# Mutating a nanobody against a YlxQ family protein

## The starting design

The target was a YlxQ family RNA-binding protein from Bacillales, or possibly one domain of it, and the binder was a 125-residue nanobody. All structures and effects on binding described here were inferred by computation, and none was observed experimentally.

Target: MKKQSNWESILGLAQRAGKIISGEELVVREIRRKKARLVLLAGDASENTKKKITDKAHYYKVPVVFVDNRASLGHAIGKEHRVTAAVLDEGFANKLIAILGQ

Starting design: QVQLVESGGGSVQAGGSLRLSCVASGDLSRFFALGWFRQAPGKEREGVAALLPGVGKTYYADSVKGRFTVSLDNAKNTVYLQMNSLKPEDTALYYCAAAKTLDLNGGIFSGYAYWGQGTQVTVSA

Co-folded model of the target and the binder:
């Protein structure tokens, strides 16, 4: 059993505010539309998925970070398992990125 | 694929300043994080300063806050570390490093994959 981490709490708030989308196809779409401000990738995503998402985000200059695993990412947004999600709001994206400095 | 070359090291007296440069063979602005690290004799390598090119955010170790400044010049494909008010404890081999992606829980100074050879900074009392 683990306490919900700081990134999970921030992501949960962003989800309730309607600022999260998840799933590979939707994340790629929002990257292309320049609406994604930050992409989260589960650390246990396949290498093919990591490469596809990272390459696409890199091309459109959208930052990507890894998070623990698909179970944690899914749980944070009220779903079972998710390998990737995009944050559509710069404020929430900045709060998540700020965790790197803690 | 990417080569990083540091320069600008040298010897200064305490209270002095130095500016380190790190020139890359590849486009630095496409990395998620750029960082400066240092290793003193007999100590583990430690993070000093980092910059996220995409968002422009900077991070500093507590020991250098207010004294060191990291910056990126995209036109010259160069990351700088301006070091002011140098102290003898700043003496170390300084490395430039880059990361394409970091783990959010690993912190800003963990997971860098691309490293330079280092440049020596020596600060005498």

Residues are numbered sequentially along each chain, without an antibody numbering scheme.

The nanobody's CDR3 loop lay along a target strand, where Leu102 and Leu104 formed backbone hydrogen bonds with target Phe66. Leu104 also nestled among hydrophobic side chains, while Asn105 and Ile108 hydrogen-bonded to target Asp68 and Leu100, respectively. From CDR1, Arg30 reached target His58 and Phe32 covered target Pro63, Val65 and Leu100. Tyr59 of CDR2 met target Gly101.

Each mutant was compared with the parent sequence, meaning the best design up to that point.

## L52Y

Leu52, in CDR2, grazed target Ile97 and Leu100. As modelled, L52Y was a large loss for binding, and the parent sequence was kept. The mutant had no reliable pose, perhaps because a bulky, polar-tipped ring fitted poorly where leucine had been.

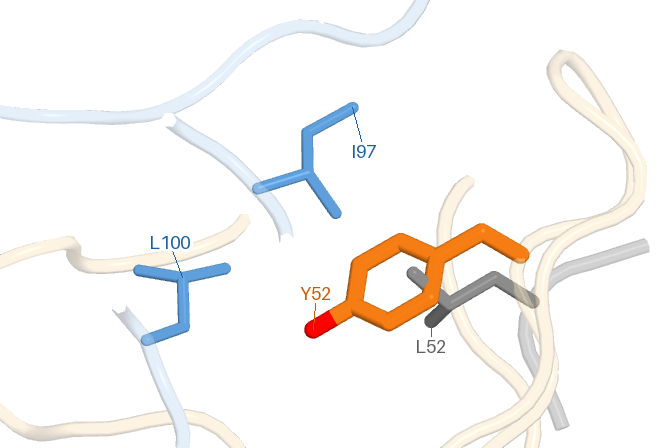
L52Y beside target Ile97 and Leu100, with the old side chain in gray, the new one in orange and target residues in blue. Dashes in these pictures mark polar contacts in a single prediction; a bond that most other predictions lack is treated as absent in the text.

## F32Y/L102Q/D103Y

Phe32 covered a hydrophobic patch, Leu102 paired with the backbone of target Phe66, and Asp103 lay against Phe66 near the similarly charged target Asp68. The predicted consequence was greatly weakened binding, and the mutations were discarded. No dependable complex emerged. Added polarity at positions 32 and 102 may have been costly, but the three effects could not be separated.

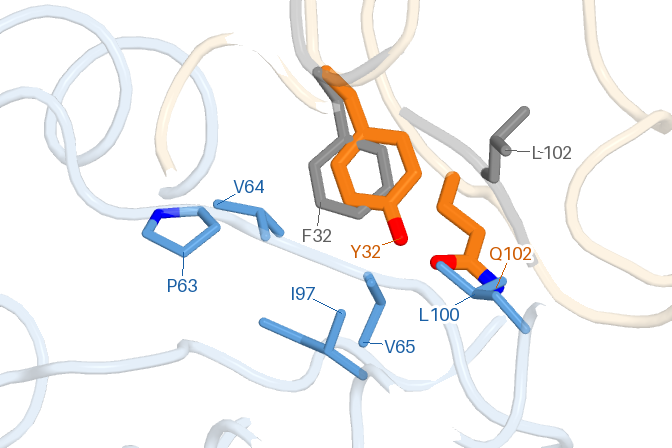
F32Y and L102Q overlaid on the parent's pose, near target Pro63, Val65 and Leu100.

## R30S/F32Y/Y59V

Arg30 hydrogen-bonded to target His58, Phe32 lay on its patch, and Tyr59 touched target Gly101. With these replaced, the binder was expected to grip far more loosely than the parent sequence, which was retained. Its placement was again uncertain. The recurrence of F32Y cast suspicion on the added hydroxyl without isolating it.

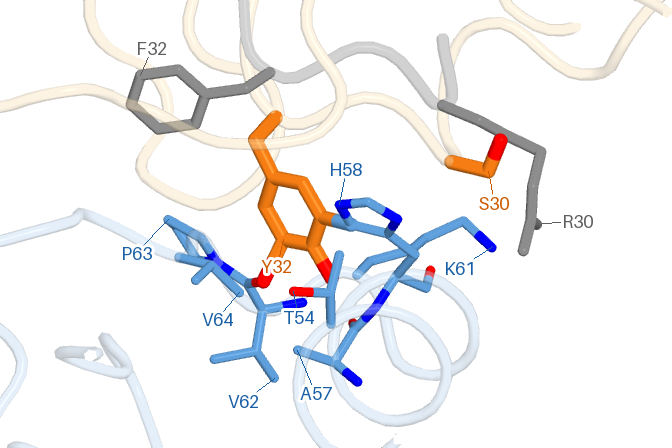
F32Y and R30S near target His58, Lys61 and Pro63.

## R30M/Y59M/D103S

Arg30 and Tyr59 contacted target His58 and Gly101, respectively, while Asp103 sat by target Phe66 and Asp68. In the prediction, this set was a gain for binding, and it became the parent sequence.

Met59 reached target Leu100 as well as Gly101. Met30 gave up the hydrogen bonds to His58, Ser103 only brushed Phe66 and Leu100, and the binder's Leu104 lost contact with target Ile99. Better hydrophobic packing at position 59 and relief of charge repulsion at 103 plausibly outweighed these losses, although no single mutation could be credited.

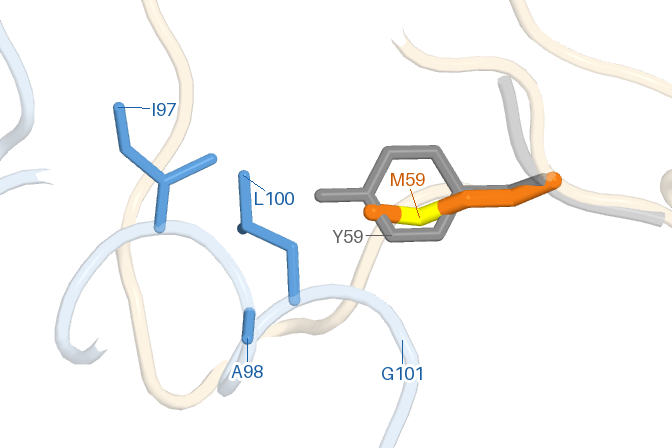
Y59M beside target Leu100 and Gly101.

## T101G

In the new parent, Thr101 hydrogen-bonded to the backbone of target Val64 and rested on Phe66. The computed consequence was weakened binding, so threonine stayed. Gly101 scarcely reached either residue, although the binder's Lys100 gained contact with target His58. Removing the side chain probably cost packing and left the loop more flexible.

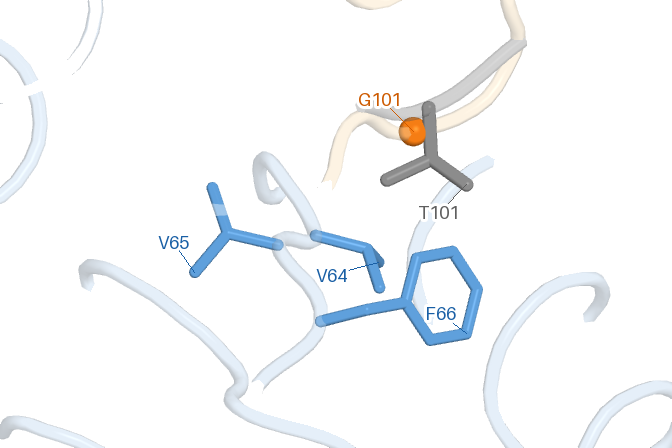
T101G beside target Val64, Val65 and Phe66.

## M30I/M59I/L104G

Met30 grazed target His58, Met59 covered target Leu100 and Gly101, and Leu104 sat among target Trp7, Val65, Leu96 and Leu100. Once these mutations were made, the modelled grip was far looser, and they were dropped.

The binder shifted, bringing Ile30 onto target Phe66, while Ile59 kept only Gly101. Gly104 lost both the hydrophobic packing and the backbone bond to Phe66, and neighbouring CDR3 contacts also gave way. Emptying the pocket was the likeliest cause, though it was not tested alone.

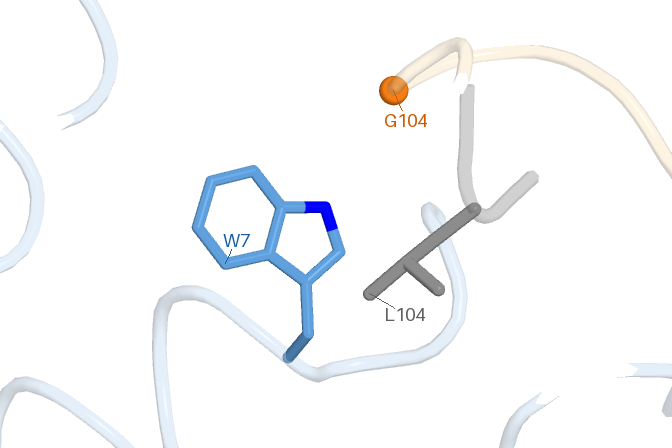
L104G near target Trp7, with the parent overlaid on the mutant's pose.

## G111N

Gly111, in CDR3, had no persistent contact with the target. By the models, G111N was a large loss for binding, and it was not adopted. Asn111 brushed target Phe66, and the binder's Thr101 lost its hydrogen bond to target Val64. The loop may have needed glycine's small size or backbone freedom.

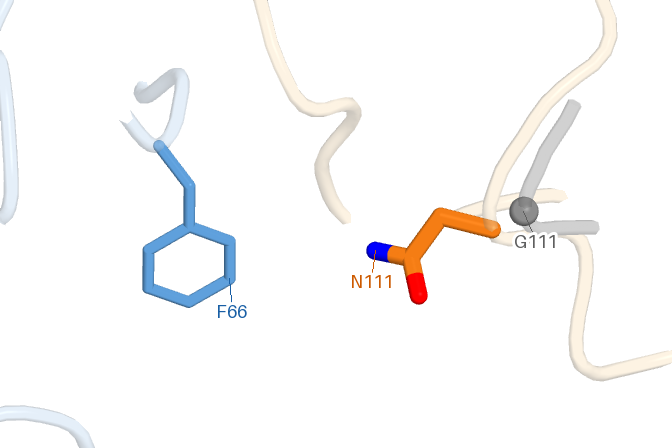
G111N near target Phe66.

## M59L/L102T/N105G

Met59 and Leu102 both rested on target Leu100, Leu102 also paired with target Phe66, and Asn105 hydrogen-bonded to target Asp68. The predicted result was much weaker binding, leaving the parent sequence in place. No trustworthy pose was found. Shortening Leu102 and removing the Asn105 amide may together have loosened CDR3.

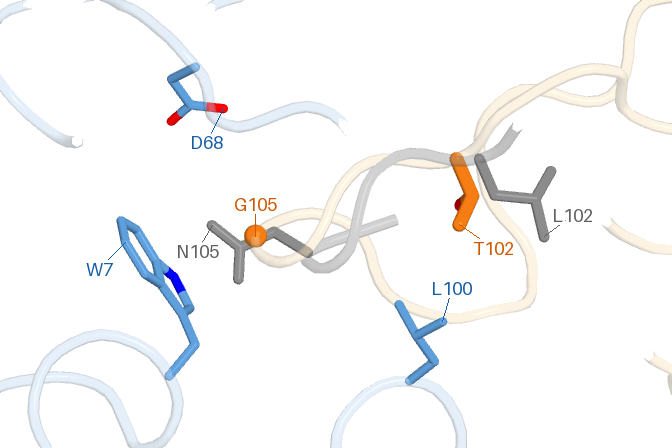
L102T and N105G near target Trp7, Asp68 and Leu100.

## G54F

Gly54, in CDR2, made no lasting contact with the target. With phenylalanine there, the binder was predicted to grip more tightly, and this mutant became the parent sequence.

The new ring lay against target His58, Lys61, Val62 and Pro63, where a helix gives way to a loop. Because G54F was the only mutation, the gain could be assigned to it. The ring probably buried previously unused surface, including the proline ring and the nonpolar stem of the lysine.

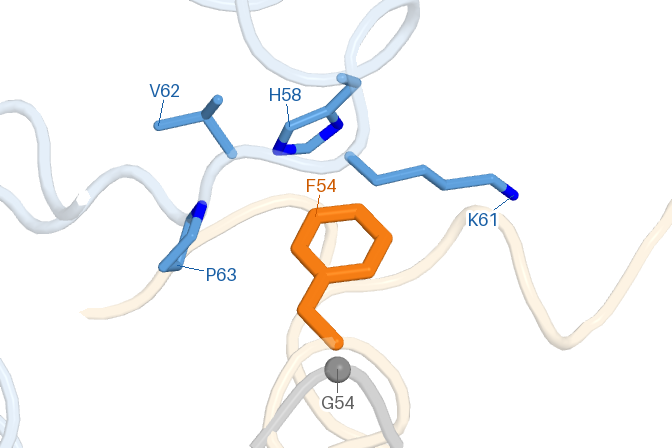
G54F beside target His58, Lys61, Val62 and Pro63.

## G111N with Phe54 present

Gly111 still had no regular target contact in the new parent. In this background, G111N was a computed loss for binding, smaller than before, and glycine was kept. Asn111 again only grazed target Phe66. The contacts did not explain the loss, which was consistent with an effect on loop shape.

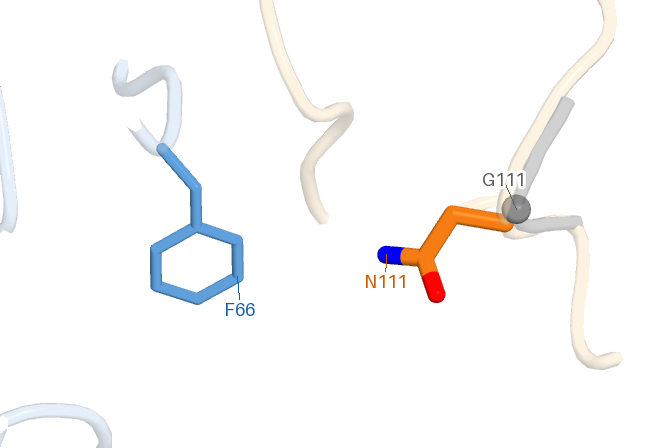
G111N and target Phe66 in the Phe54 background.

## F54W/L102V/G107S

Phe54 covered the target patch around Pro63, Leu102 contacted target Phe66 and Leu100, and Gly107 skimmed Leu100. The modelled consequence was sharply weakened binding, and the set was rejected. All three replacements kept their predecessors' contacts, and a few others appeared, notably with target Ile97. Contacts therefore offered no explanation, although strain within the loops was possible.

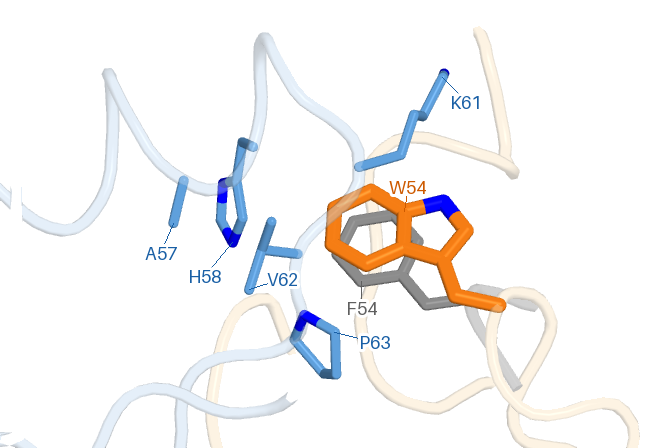
F54W beside target His58, Lys61, Val62 and Pro63.

## L102R/L104F/N105L

Leu102 and Leu104 paired with target Phe66, Leu104 filled the pocket by target Trp7, and Asn105 bonded to target Asp68. After these mutations, the expected grip was far looser, so the parent sequence remained.

The backbone bonds survived and Phe104 occupied the pocket, adding target Val67, but Leu105 could not hydrogen-bond to Asp68. The binder also shifted. Despite new contacts elsewhere, Phe54 left target His58 and Val62, and Met59 left target Leu100. The larger side chains may have pushed the binder out of alignment.

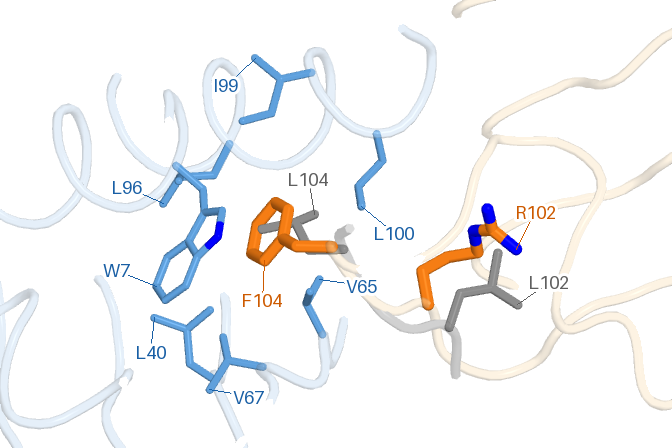
L104F and L102R near target Trp7, Val65, Leu96 and Leu100.

## L52S

Leu52 still touched target Ile97 and Leu100 only lightly. The models made L52S a large loss for binding, and leucine was retained. Ser52 had no stable target contact, and gains by the binder's Val55 and Asn105 did not compensate. Since both tyrosine and serine fared badly, a medium-sized hydrophobic residue here probably supported the surrounding loops.

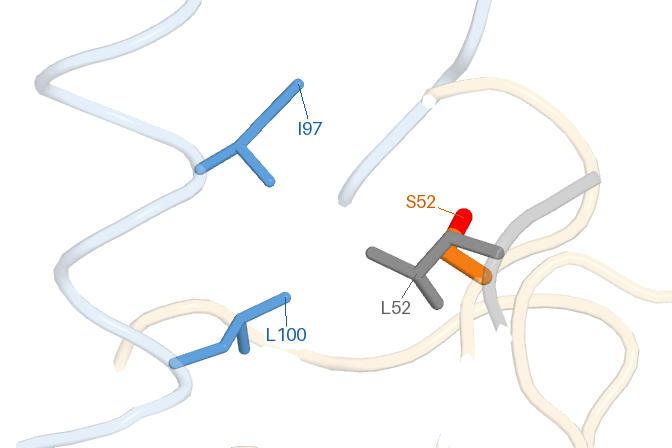
L52S near target Ile97 and Leu100.

## M30Q

Met30 grazed target His58 and Lys61. The predicted consequence of M30Q was essentially preserved binding, and the parent sequence was unchanged. Gln30 made a hydrogen bond to His58 through its backbone. At this peripheral position, such a bond may merely have replaced one with water.

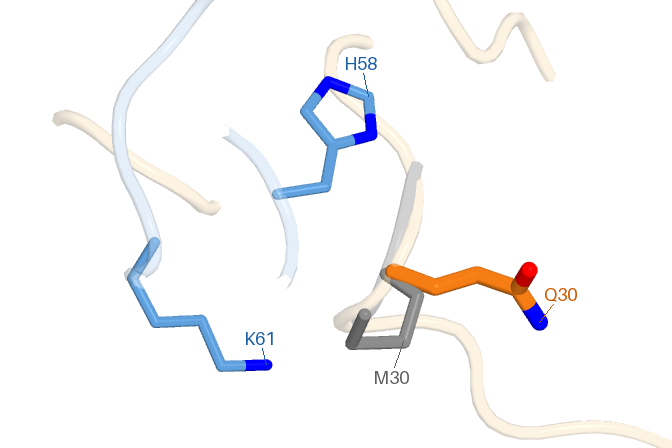
M30Q near target His58 and Lys61.

## T101L/G107W/I108L

Thr101 rested on target Val64 and Phe66, Gly107 skimmed target Leu100, and Ile108 held Leu100 through packing and a backbone bond. Once mutated, the binder was computed to grip far more loosely, and the mutations were not kept. It found no convincing pose. Tryptophan in place of glycine could have crowded CDR3, but the other mutations may have contributed.

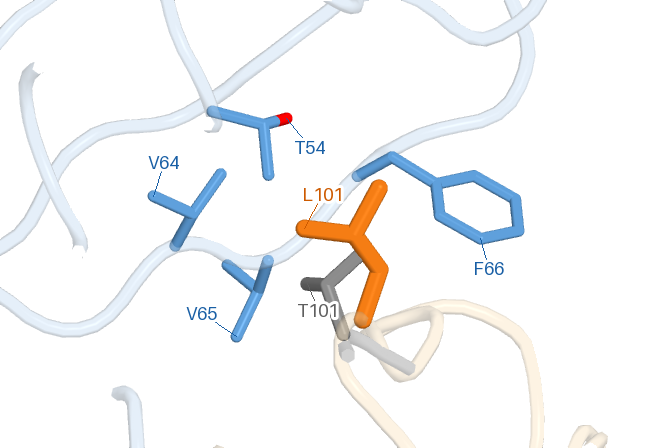
T101L near target Val64, Val65 and Phe66.

## F32Y/S103Q/L104G

Phe32 and Leu104 both covered target Val65 and Leu100, while Ser103 brushed target Phe66 and Leu100. In the models, this combination was a large loss for binding, and it was set aside. No pose could be trusted. F32Y and L104G had each appeared in earlier weakened mutants, suggesting, without isolating either, that the hydrophobic centre needed its original side chains.

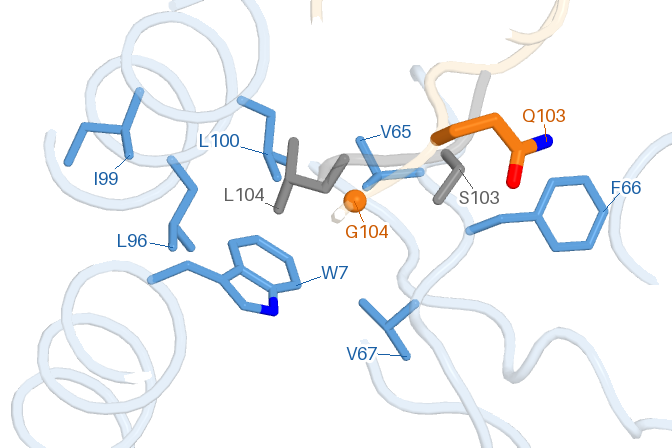
L104G and S103Q near target Trp7, Val65, Phe66 and Leu100.

## The final design

The best design was R30M/G54F/Y59M/D103S. It had a confidently modelled interface and was predicted to bind far better than the starting design.

Final design: QVQLVESGGGSVQAGGSLRLSCVASGDLSMFFALGWFRQAPGKEREGVAALLPFVGKTMYADSVKGRFTVSLDNAKNTVYLQMNSLKPEDTALYYCAAAKTLSLNGGIFSGYAYWGQGTQVTVSA

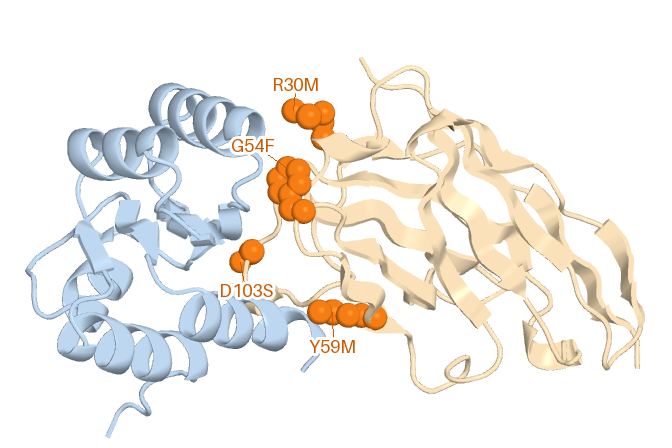
The final complex, with the target in pale blue, the binder in pale orange and the side chains that differ from the start as orange spheres.

## What the target wants from a binder

The predictions favored a CDR3 loop paired with the backbone of target Phe66 through Leu102 and Leu104, with Leu104 filling the pocket formed by target Trp7, Val65, Leu96, Ile99 and Leu100. Around this core, Thr101 packed against the strand, Asn105 supplied a hydrogen bond to target Asp68, and Phe32 and Ile108 covered target Leu100. Except for Thr101, these residues were changed only in combinations, so their individual importance remained an inference.

The clearest single predicted gain came from phenylalanine at position 54, against the target surface from His58 to Pro63. Methionine at 59 and a small, uncharged residue at 103 were favored as part of a set, while position 30 accepted methionine or glutamine.

The predictions argued against replacing Leu52 with tyrosine or serine, Thr101 with glycine, or Gly111 with asparagine. More tentatively, they discouraged a hydroxyl on the ring at 32, glycine or phenylalanine at 104, and a negative charge near target Asp68. Leu52 and Gly111 showed that a residue could matter to predicted binding while making little or no contact with the target.